# Antibody changes against an Erythranthe guttata ubiquitin-like protein

The target is the ubiquitin-like domain-containing protein of Erythranthe guttata.

Target sequence: MAAAGAQRVKEEKSEIIILNIQYNETGGQKYSFSTFTDVPLKEIFRKFCNNQDLIYGSIRFMIDGDRIRETQTPRDLKLEDGDLIDAFNDQIGGGCW

Starting antibody Fv, numbered sequentially along each chain: VH: QVQLVQSGAEVKKPGSSVKVSCKVSGGTSDTYAINWVRQAPGQGLEWMGRILGGYGTTNYAQKFQGRVTITADESTSTAYMELSSLRSEDTAVYYCARQSFYKDEEIWGQGTMVTVSS VL: DIQMTQSPSSLSASVGDRVTITCQASQDIRIFINWYQHKPGKAPNLLISDLLNRQTGVPSRFSGSGSGTHFTFTISSLQPEDIATYYCQHIKSPDNQTFGQGTKLEIK

Computed backbone of the complex, before any changes:
Amino acid sequence: MAAAGAQRVKEEKSEIIILNIQYNETGGQKYSFSTFTDVPLKEIFRKFCNNQDLIYGSIRFMIDGDRIRETQTPRDLKLEDGDLIDAFNDQIGGGCW
Amino acid sequence: QVQLVQSGAEVKKPGSSVKVSCKVSGGTSDTYAINWVRQAPGQGLEWMGRILGGYGTTNYAQKFQGRVTITADESTSTAYMELSSLRSEDTAVYYCARQSFYKDEEIWGQGTMVTVSS
Amino acid sequence: DIQMTQSPSSLSASVGDRVTITCQASQDIRIFINWYQHKPGKAPNLLISDLLNRQTGVPSRFSGSGSGTHFTFTISSLQPEDIATYYCQHIKSPDNQTFGQGTKLEIK
């Protein structure tokens, strides 16, 4: 049988957590969202964009320097409660000249 | 705007199955969940399970695991809940509820009475 | 599964009274509690989500408080139209979103 510490490990990792989105255009203001770990992150990204009066496709969402794909879930990325996602205006490098 | 219209009342015999439909009208392309909740006569609300619209992911209360199947037909905007191996204690009003993840909005159907009697 | 123990099971109060209903969760659910109103002949109605989020159109006399395992739902000044059964629900996990047993509220 599992020890008490092993019982604290979430076997399914399916739960509701709070994630923070830090938007660099607002000086790094953090915005908190609750989500289930089996729901694609796209849903809180869309909510964030709506709350900020932004077009969803115009914002790049990143964790640890890597772009998040919209179909990924918190479970896929092994995100934990309180984790931080960075949001940037999506800068397309075309037209350098 | 968003309205959920459920199928009509049903009378079933023990051991049979029931499939209740929940048609969403006036909805947007928002991602949503459909939850199924029932209430037996004189009892409280009981959560049965949910399905994520568009993704098809389902979650069932342990009590109903193996007897309940929740599905959705995106082409008709209709969700279904099928409960098998019916017993008299499954007599209840069955509700569907749509939760929009995008707008923090929850809309309920009118309920479907299912009576299980021999 | 997380159990939600709601109390009292019924309660009678006068118009204008402050009414409180409590829920105790068998495990820590942090803030992930919803409160519902269910009037006879109607579908349930979500009043408050995630502890504090009053839904659109819900009067300000309805509020929630608490954290962890102990939660309180309050009607600050009872109105005649508030006759209903009230339920708490935890939403800690997608496969376990259990309701409390309900509290039937009547007007004296």

All structures and outcomes here are computed predictions and may differ from real binding.

## The target's helix and strands

Problem: Heavy Tyr102 lies against target Arg46 and hydrogen-bonds to Asn50, while heavy Asp104 forms a salt bridge with target Lys47. What do heavy p.Tyr102Ser and p.Asp104Leu do?

Solution: Predicted binding is far weaker than for the starting design, and no reliable pose emerges. Losing the ring, the charge or both probably loosens the hold on the helix.

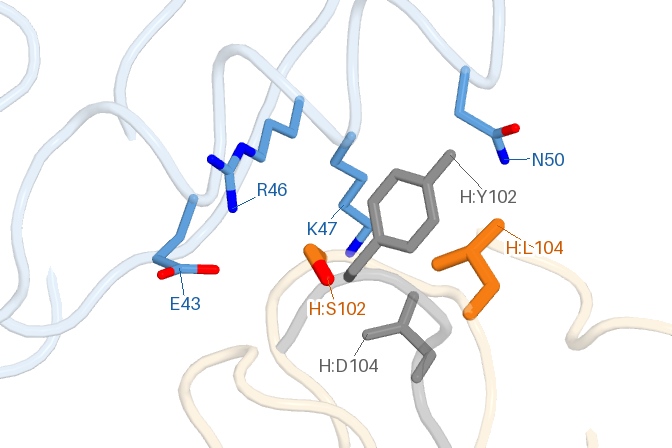
Heavy p.Tyr102Ser and p.Asp104Leu near target Arg46, Lys47 and Asn50, with old side chains gray, new ones orange and target residues blue. The close-ups each come from a single predicted structure, whose polar contacts are dashed; a bond that most other predictions lack is treated as absent in the text.

Problem: Heavy Asp30 pairs with target Arg46, light Phe32 covers target Ile16, Ile18 and Ser34, and light Gln97 grazes target Phe36. How do heavy p.Asp30Ile, light p.Phe32Trp and light p.Gln97Thr fare?

Solution: Predicted affinity decreases sharply, leaving the antibody's placement uncertain. A lost salt bridge or an oversized ring could be responsible.

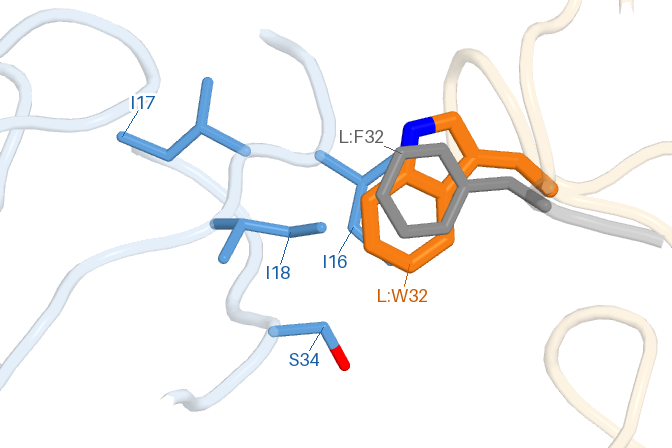
Light p.Phe32Trp, overlaid on the earlier pose, with target Ile16, Ile18 and Ser34.

## Light-chain loops

Problem: Light Ser93 only brushes target Ser14, Glu15 and Phe36. What follows from light p.Ser93Thr?

Solution: Predicted affinity is about the same, and the change is not kept. Threonine's contacts are equally faint, although light Lys92 gains a salt bridge with target Glu15.

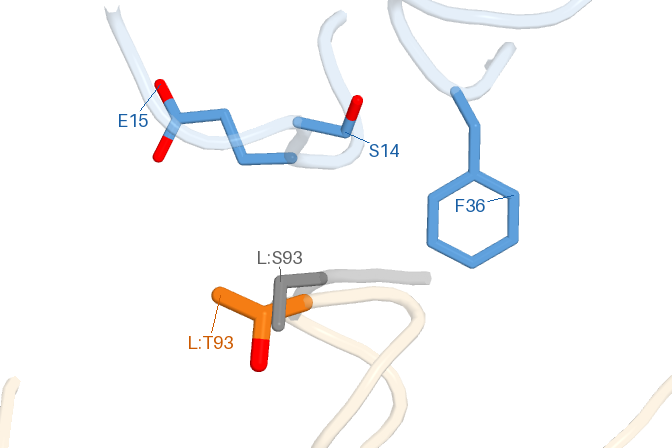
Light p.Ser93Thr beside target Ser14, Glu15 and Phe36.

Problem: Light Arg30 in CDR-L1 forms a salt bridge with target Asp81. What does light p.Arg30Glu do?

Solution: The modelled interaction gets weaker, with no dependable pose. Glutamate cannot make that bridge and probably repels the aspartate.

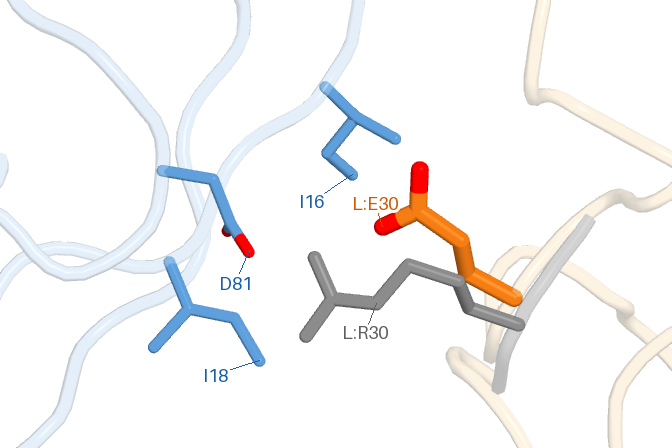
Light p.Arg30Glu, overlaid on the earlier pose, with target Ile18 and Asp81.

Problem: Light Arg30 pairs with target Asp81, and light Ile91 rests against target Ile16. What about light p.Arg30Ile with p.Ile91Leu?

Solution: Predicted affinity is lower and the pose is unresolved. Both replacements of Arg30 remove its positive charge, a plausible shared cause, though Leu91 may contribute here.

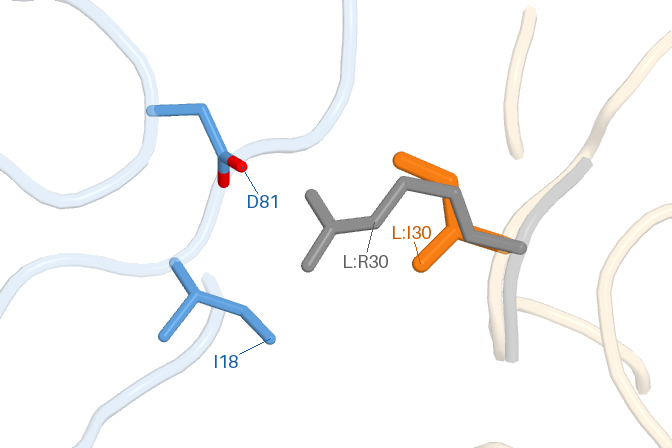
Light p.Arg30Ile, overlaid on the earlier pose, with target Ile18 and Asp81.

## Around target Pro40 and Ile16

Problem: Heavy Tyr55 leans on target Pro40, and light Phe32 on target Ile16, Ile18 and Ser34. How does a candidate with heavy p.Tyr55Asp and light p.Phe32Met compare?

Solution: Predicted binding is weaker, and the pose shifts. Met32 contacts target Ile16, Ile17 and Ile18, but Asp55 sits near target Asp38, which loses its salt bridge to heavy Arg50. Repulsion may outweigh new contacts, including those with target Phe36.

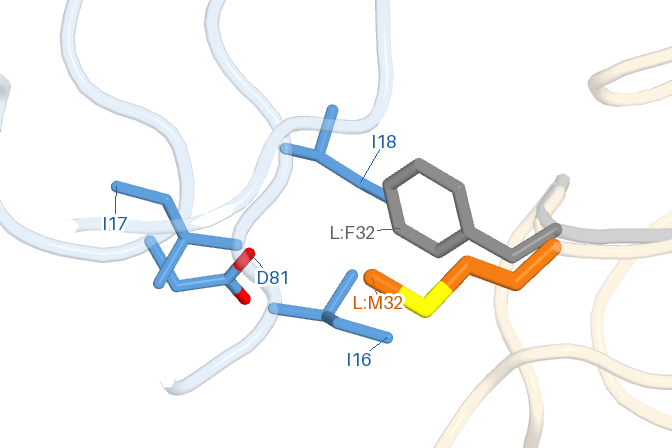
Light p.Phe32Met with target Ile16, Ile17, Ile18 and Asp81, the old binder overlaid on the new pose.

Problem: Heavy Leu52 skims target Asp38 and Val39, while light Phe32 covers target Ile16, Ile18 and Ser34. What comes of heavy p.Leu52Ala with light p.Phe32His?

Solution: Predicted affinity is much lower, and the model cannot settle on a pose. Polar histidine may suit the isoleucines poorly, and alanine may leave a gap.

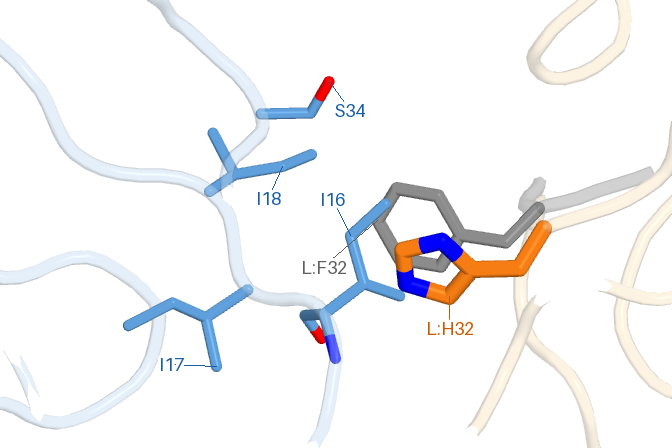
Light p.Phe32His, overlaid on the earlier pose, with target Ile16, Ile18 and Ser34.

Problem: Heavy Ser29 has no steady target contact, heavy Thr31 hydrogen-bonds to target Glu43, and heavy Tyr55 meets target Pro40. What do heavy p.Ser29Phe, p.Thr31Asp and p.Tyr55Leu do?

Solution: The modelled interaction gets much weaker, without a trustworthy pose. One suspect is Asp31, which replaces a hydrogen-bond donor with a negative charge beside a glutamate.

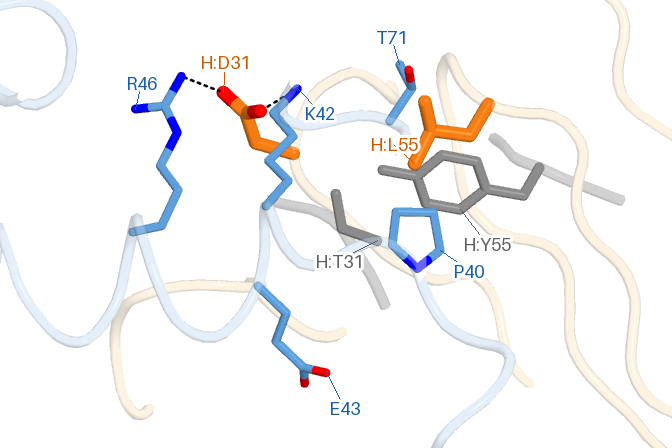
Heavy p.Thr31Asp and p.Tyr55Leu near target Pro40, Lys42, Glu43 and Arg46.

Problem: With light Phe32 lying over target Ile16, Ile18 and Ser34, what does light p.Phe32Asp do alone?

Solution: Predicted affinity decreases greatly, and no convincing pose remains. A small, charged side chain is likely a poor substitute for a ring on this largely hydrophobic strand surface.

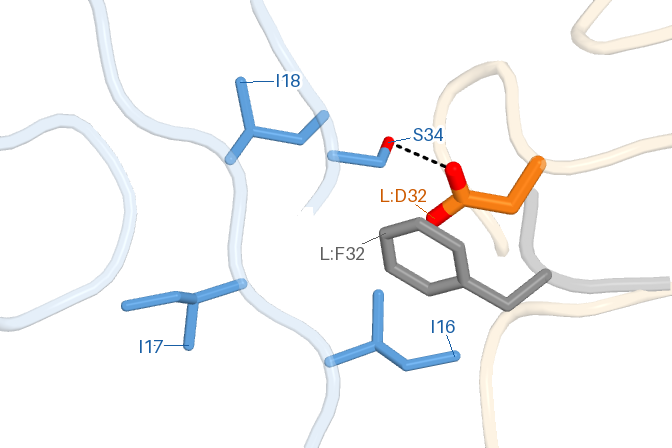
Light p.Phe32Asp with target Ile16, Ile18 and Ser34.

## CDR-L3 and the heavy-chain loops

Problem: Light Ser93 grazes target Ser14, Glu15 and Phe36, and light Pro94 sits against all three. What happens with light p.Ser93Thr and p.Pro94Val?

Solution: Predicted binding is stronger, making this the best design so far. Thr93 contacts target Glu15, while Val94 meets target Phe36 and forms a backbone hydrogen bond with Ser14. Heavy Phe101 gains contacts with target Phe36 and Lys47. Since Thr93 alone was neutral, valine probably matters: it has the backbone NH that proline lacks.

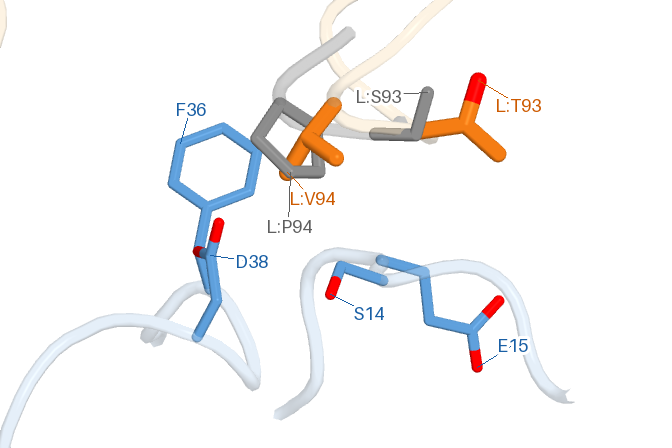
Light p.Pro94Val and p.Ser93Thr with target Ser14, Glu15 and Phe36.

Problem: Heavy Thr31 hydrogen-bonds to target Glu43, heavy Arg50 pairs with target Asp38, and light Asp95 brushes target Lys13. How do heavy p.Thr31Ile, heavy p.Arg50Thr and light p.Asp95Pro fare?

Solution: Against the best design so far, predicted affinity is far lower, and the pose is uncertain. Removing a hydroxyl and a salt bridge could explain it, as could proline reshaping CDR-L3.

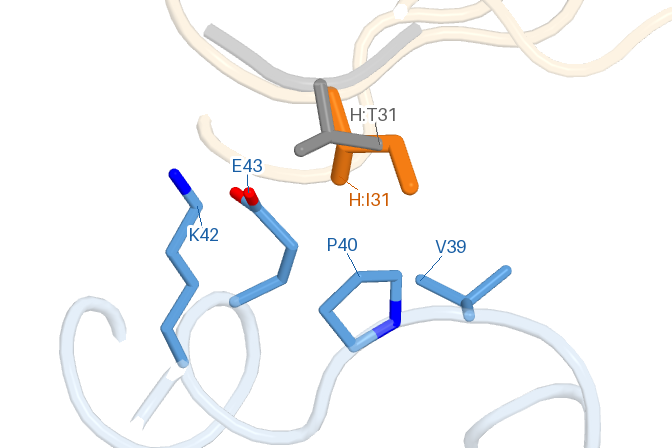
Heavy p.Thr31Ile, overlaid on the earlier pose, with target Pro40 and Glu43.

Problem: Heavy Leu52 in CDR-H2 now rests against target Asp38. What does heavy p.Leu52Met do?

Solution: The modelled interaction gets weaker. Methionine meets target Val39 instead, and heavy Phe101 and Tyr102 lose contacts with target Lys47. The longer side chain may nudge CDR-H3 out of place.

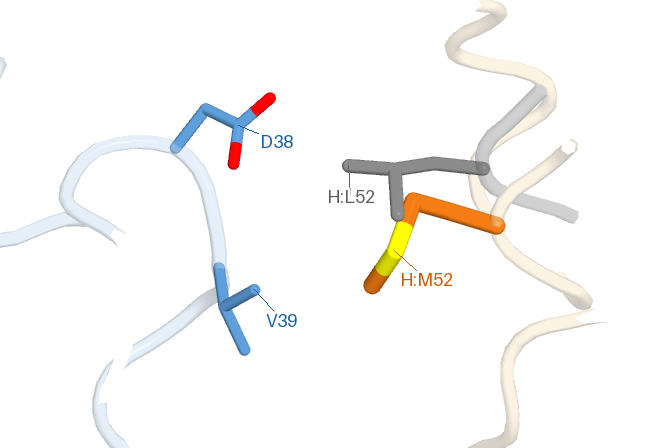
Heavy p.Leu52Met with target Asp38 and Val39.

## The rim and core of the interface

Problem: Light Ile31 has only glancing contact with target Ile18. What follows from light p.Ile31Thr?

Solution: Predicted affinity increases, and this candidate becomes the best design so far. Threonine makes no steady target contact, so contacts do not explain the gain. A polar side chain may simply suit this spot.

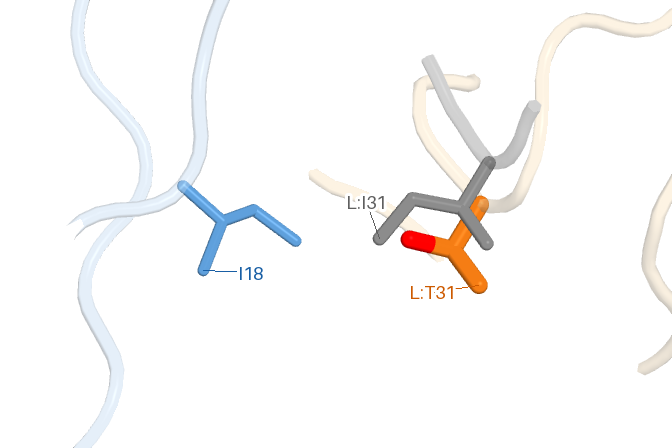
Light p.Ile31Thr near target Ile18.

Problem: Heavy Ser29 skims target Lys42, light Thr93 meets target Glu15, and light Val94 bonds to target Ser14's backbone. What do heavy p.Ser29Phe, light p.Thr93Ser and light p.Val94Pro do?

Solution: Predicted binding is weaker. Phe29 finds no steady partner, Pro94 loses the backbone bond, and heavy Asp30 loses its salt bridge with target Arg46. This fits a role for Val94, although Phe29 clouds the comparison.

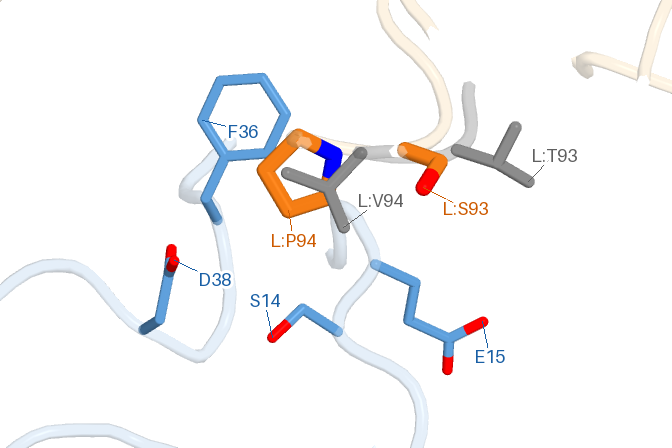
Light p.Val94Pro and p.Thr93Ser with target Ser14, Glu15 and Phe36.

Problem: Heavy Thr31 contacts target Pro40 and Glu43, light Phe32 target Ile16 and Ile18, and light Thr93 target Glu15. What about heavy p.Thr31Lys, light p.Phe32Thr and light p.Thr93Arg?

Solution: Predicted affinity falls steeply, with no credible pose. The new positive charges might complement the glutamates, but losing Thr31's close fit or Phe32's ring may cost more.

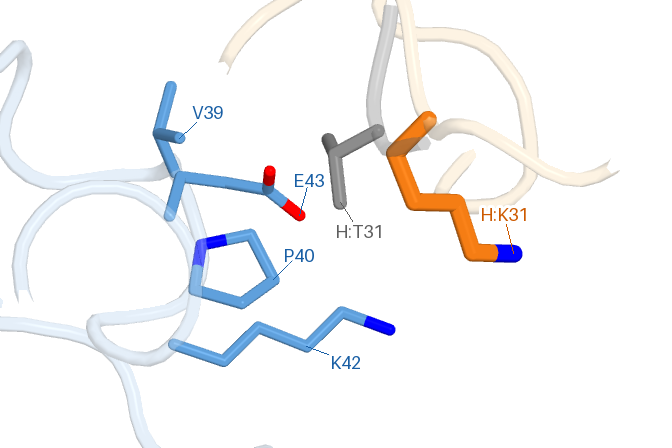
Heavy p.Thr31Lys, overlaid on the earlier pose, with target Pro40 and Glu43.

Problem: Heavy Tyr55 lies against target Pro40, heavy Gln99 has no steady target contact, and light Ile91 grazes target Ile16 and Phe36. How do heavy p.Tyr55Met, heavy p.Gln99Phe and light p.Ile91Leu fare?

Solution: Predicted affinity is higher, and all three changes are kept. Each new residue has much the same target contacts as before, while light Thr93 loses touch with target Glu15. The contacts do not explain the gain, and no single change can be credited.

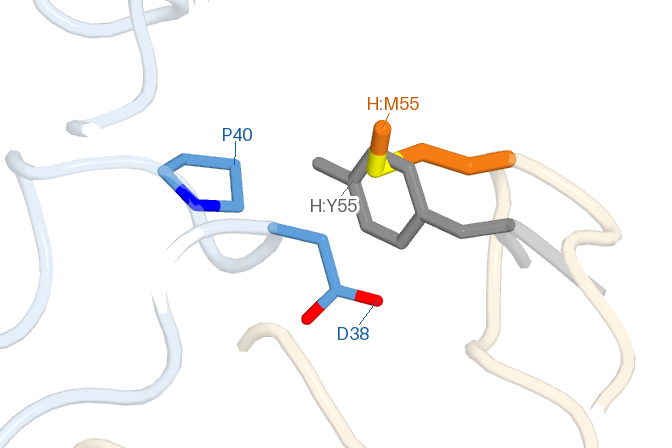
Heavy p.Tyr55Met with target Asp38 and Pro40.

## The whole interface

This last candidate is the best overall, with far stronger predicted binding than the start. It carries heavy p.Tyr55Met and p.Gln99Phe, and light p.Ile31Thr, p.Ile91Leu, p.Ser93Thr and p.Pro94Val.

Final sequence: VH: QVQLVQSGAEVKKPGSSVKVSCKVSGGTSDTYAINWVRQAPGQGLEWMGRILGGMGTTNYAQKFQGRVTITADESTSTAYMELSSLRSEDTAVYYCARFSFYKDEEIWGQGTMVTVSS VL: DIQMTQSPSSLSASVGDRVTITCQASQDIRTFINWYQHKPGKAPNLLISDLLNRQTGVPSRFSGSGSGTHFTFTISSLQPEDIATYYCQHLKTVDNQTFGQGTKLEIK

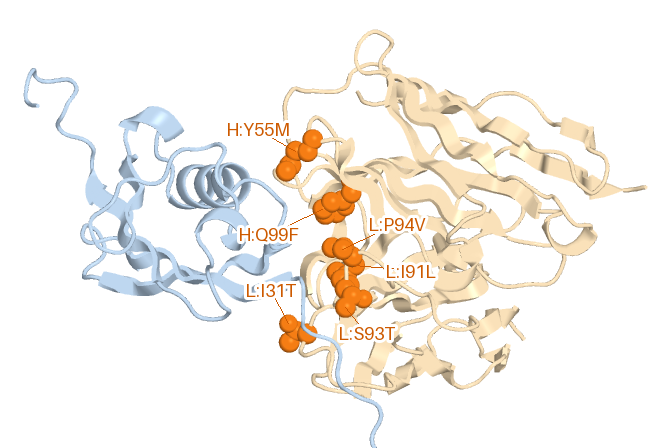
The final complex, with the target pale blue, the binder pale orange and side chains differing from the start as orange spheres.

The predictions favor a hydrophobic ring at light 32 over target Ile16 and Ile18, and a positive charge at light 30 for target Asp81. They favor leucine over methionine at heavy 52. At light 94, valine beside Thr93 offers a backbone hydrogen bond to the target's Ser14–Glu15 loop.

Other contacts appear worth keeping, though none was tested alone. Heavy Asp30, Arg50 and Asp104 pair with target Arg46, Asp38 and Lys47, respectively. Heavy Thr31 hydrogen-bonds to target Glu43, heavy Met55 covers target Pro40, and the rings of heavy Phe101 and Tyr102 lie along the helix.

The predictions argue against acidic side chains facing target Asp81, Asp38 or Glu43, polar replacements for light Phe32, and proline at light 94.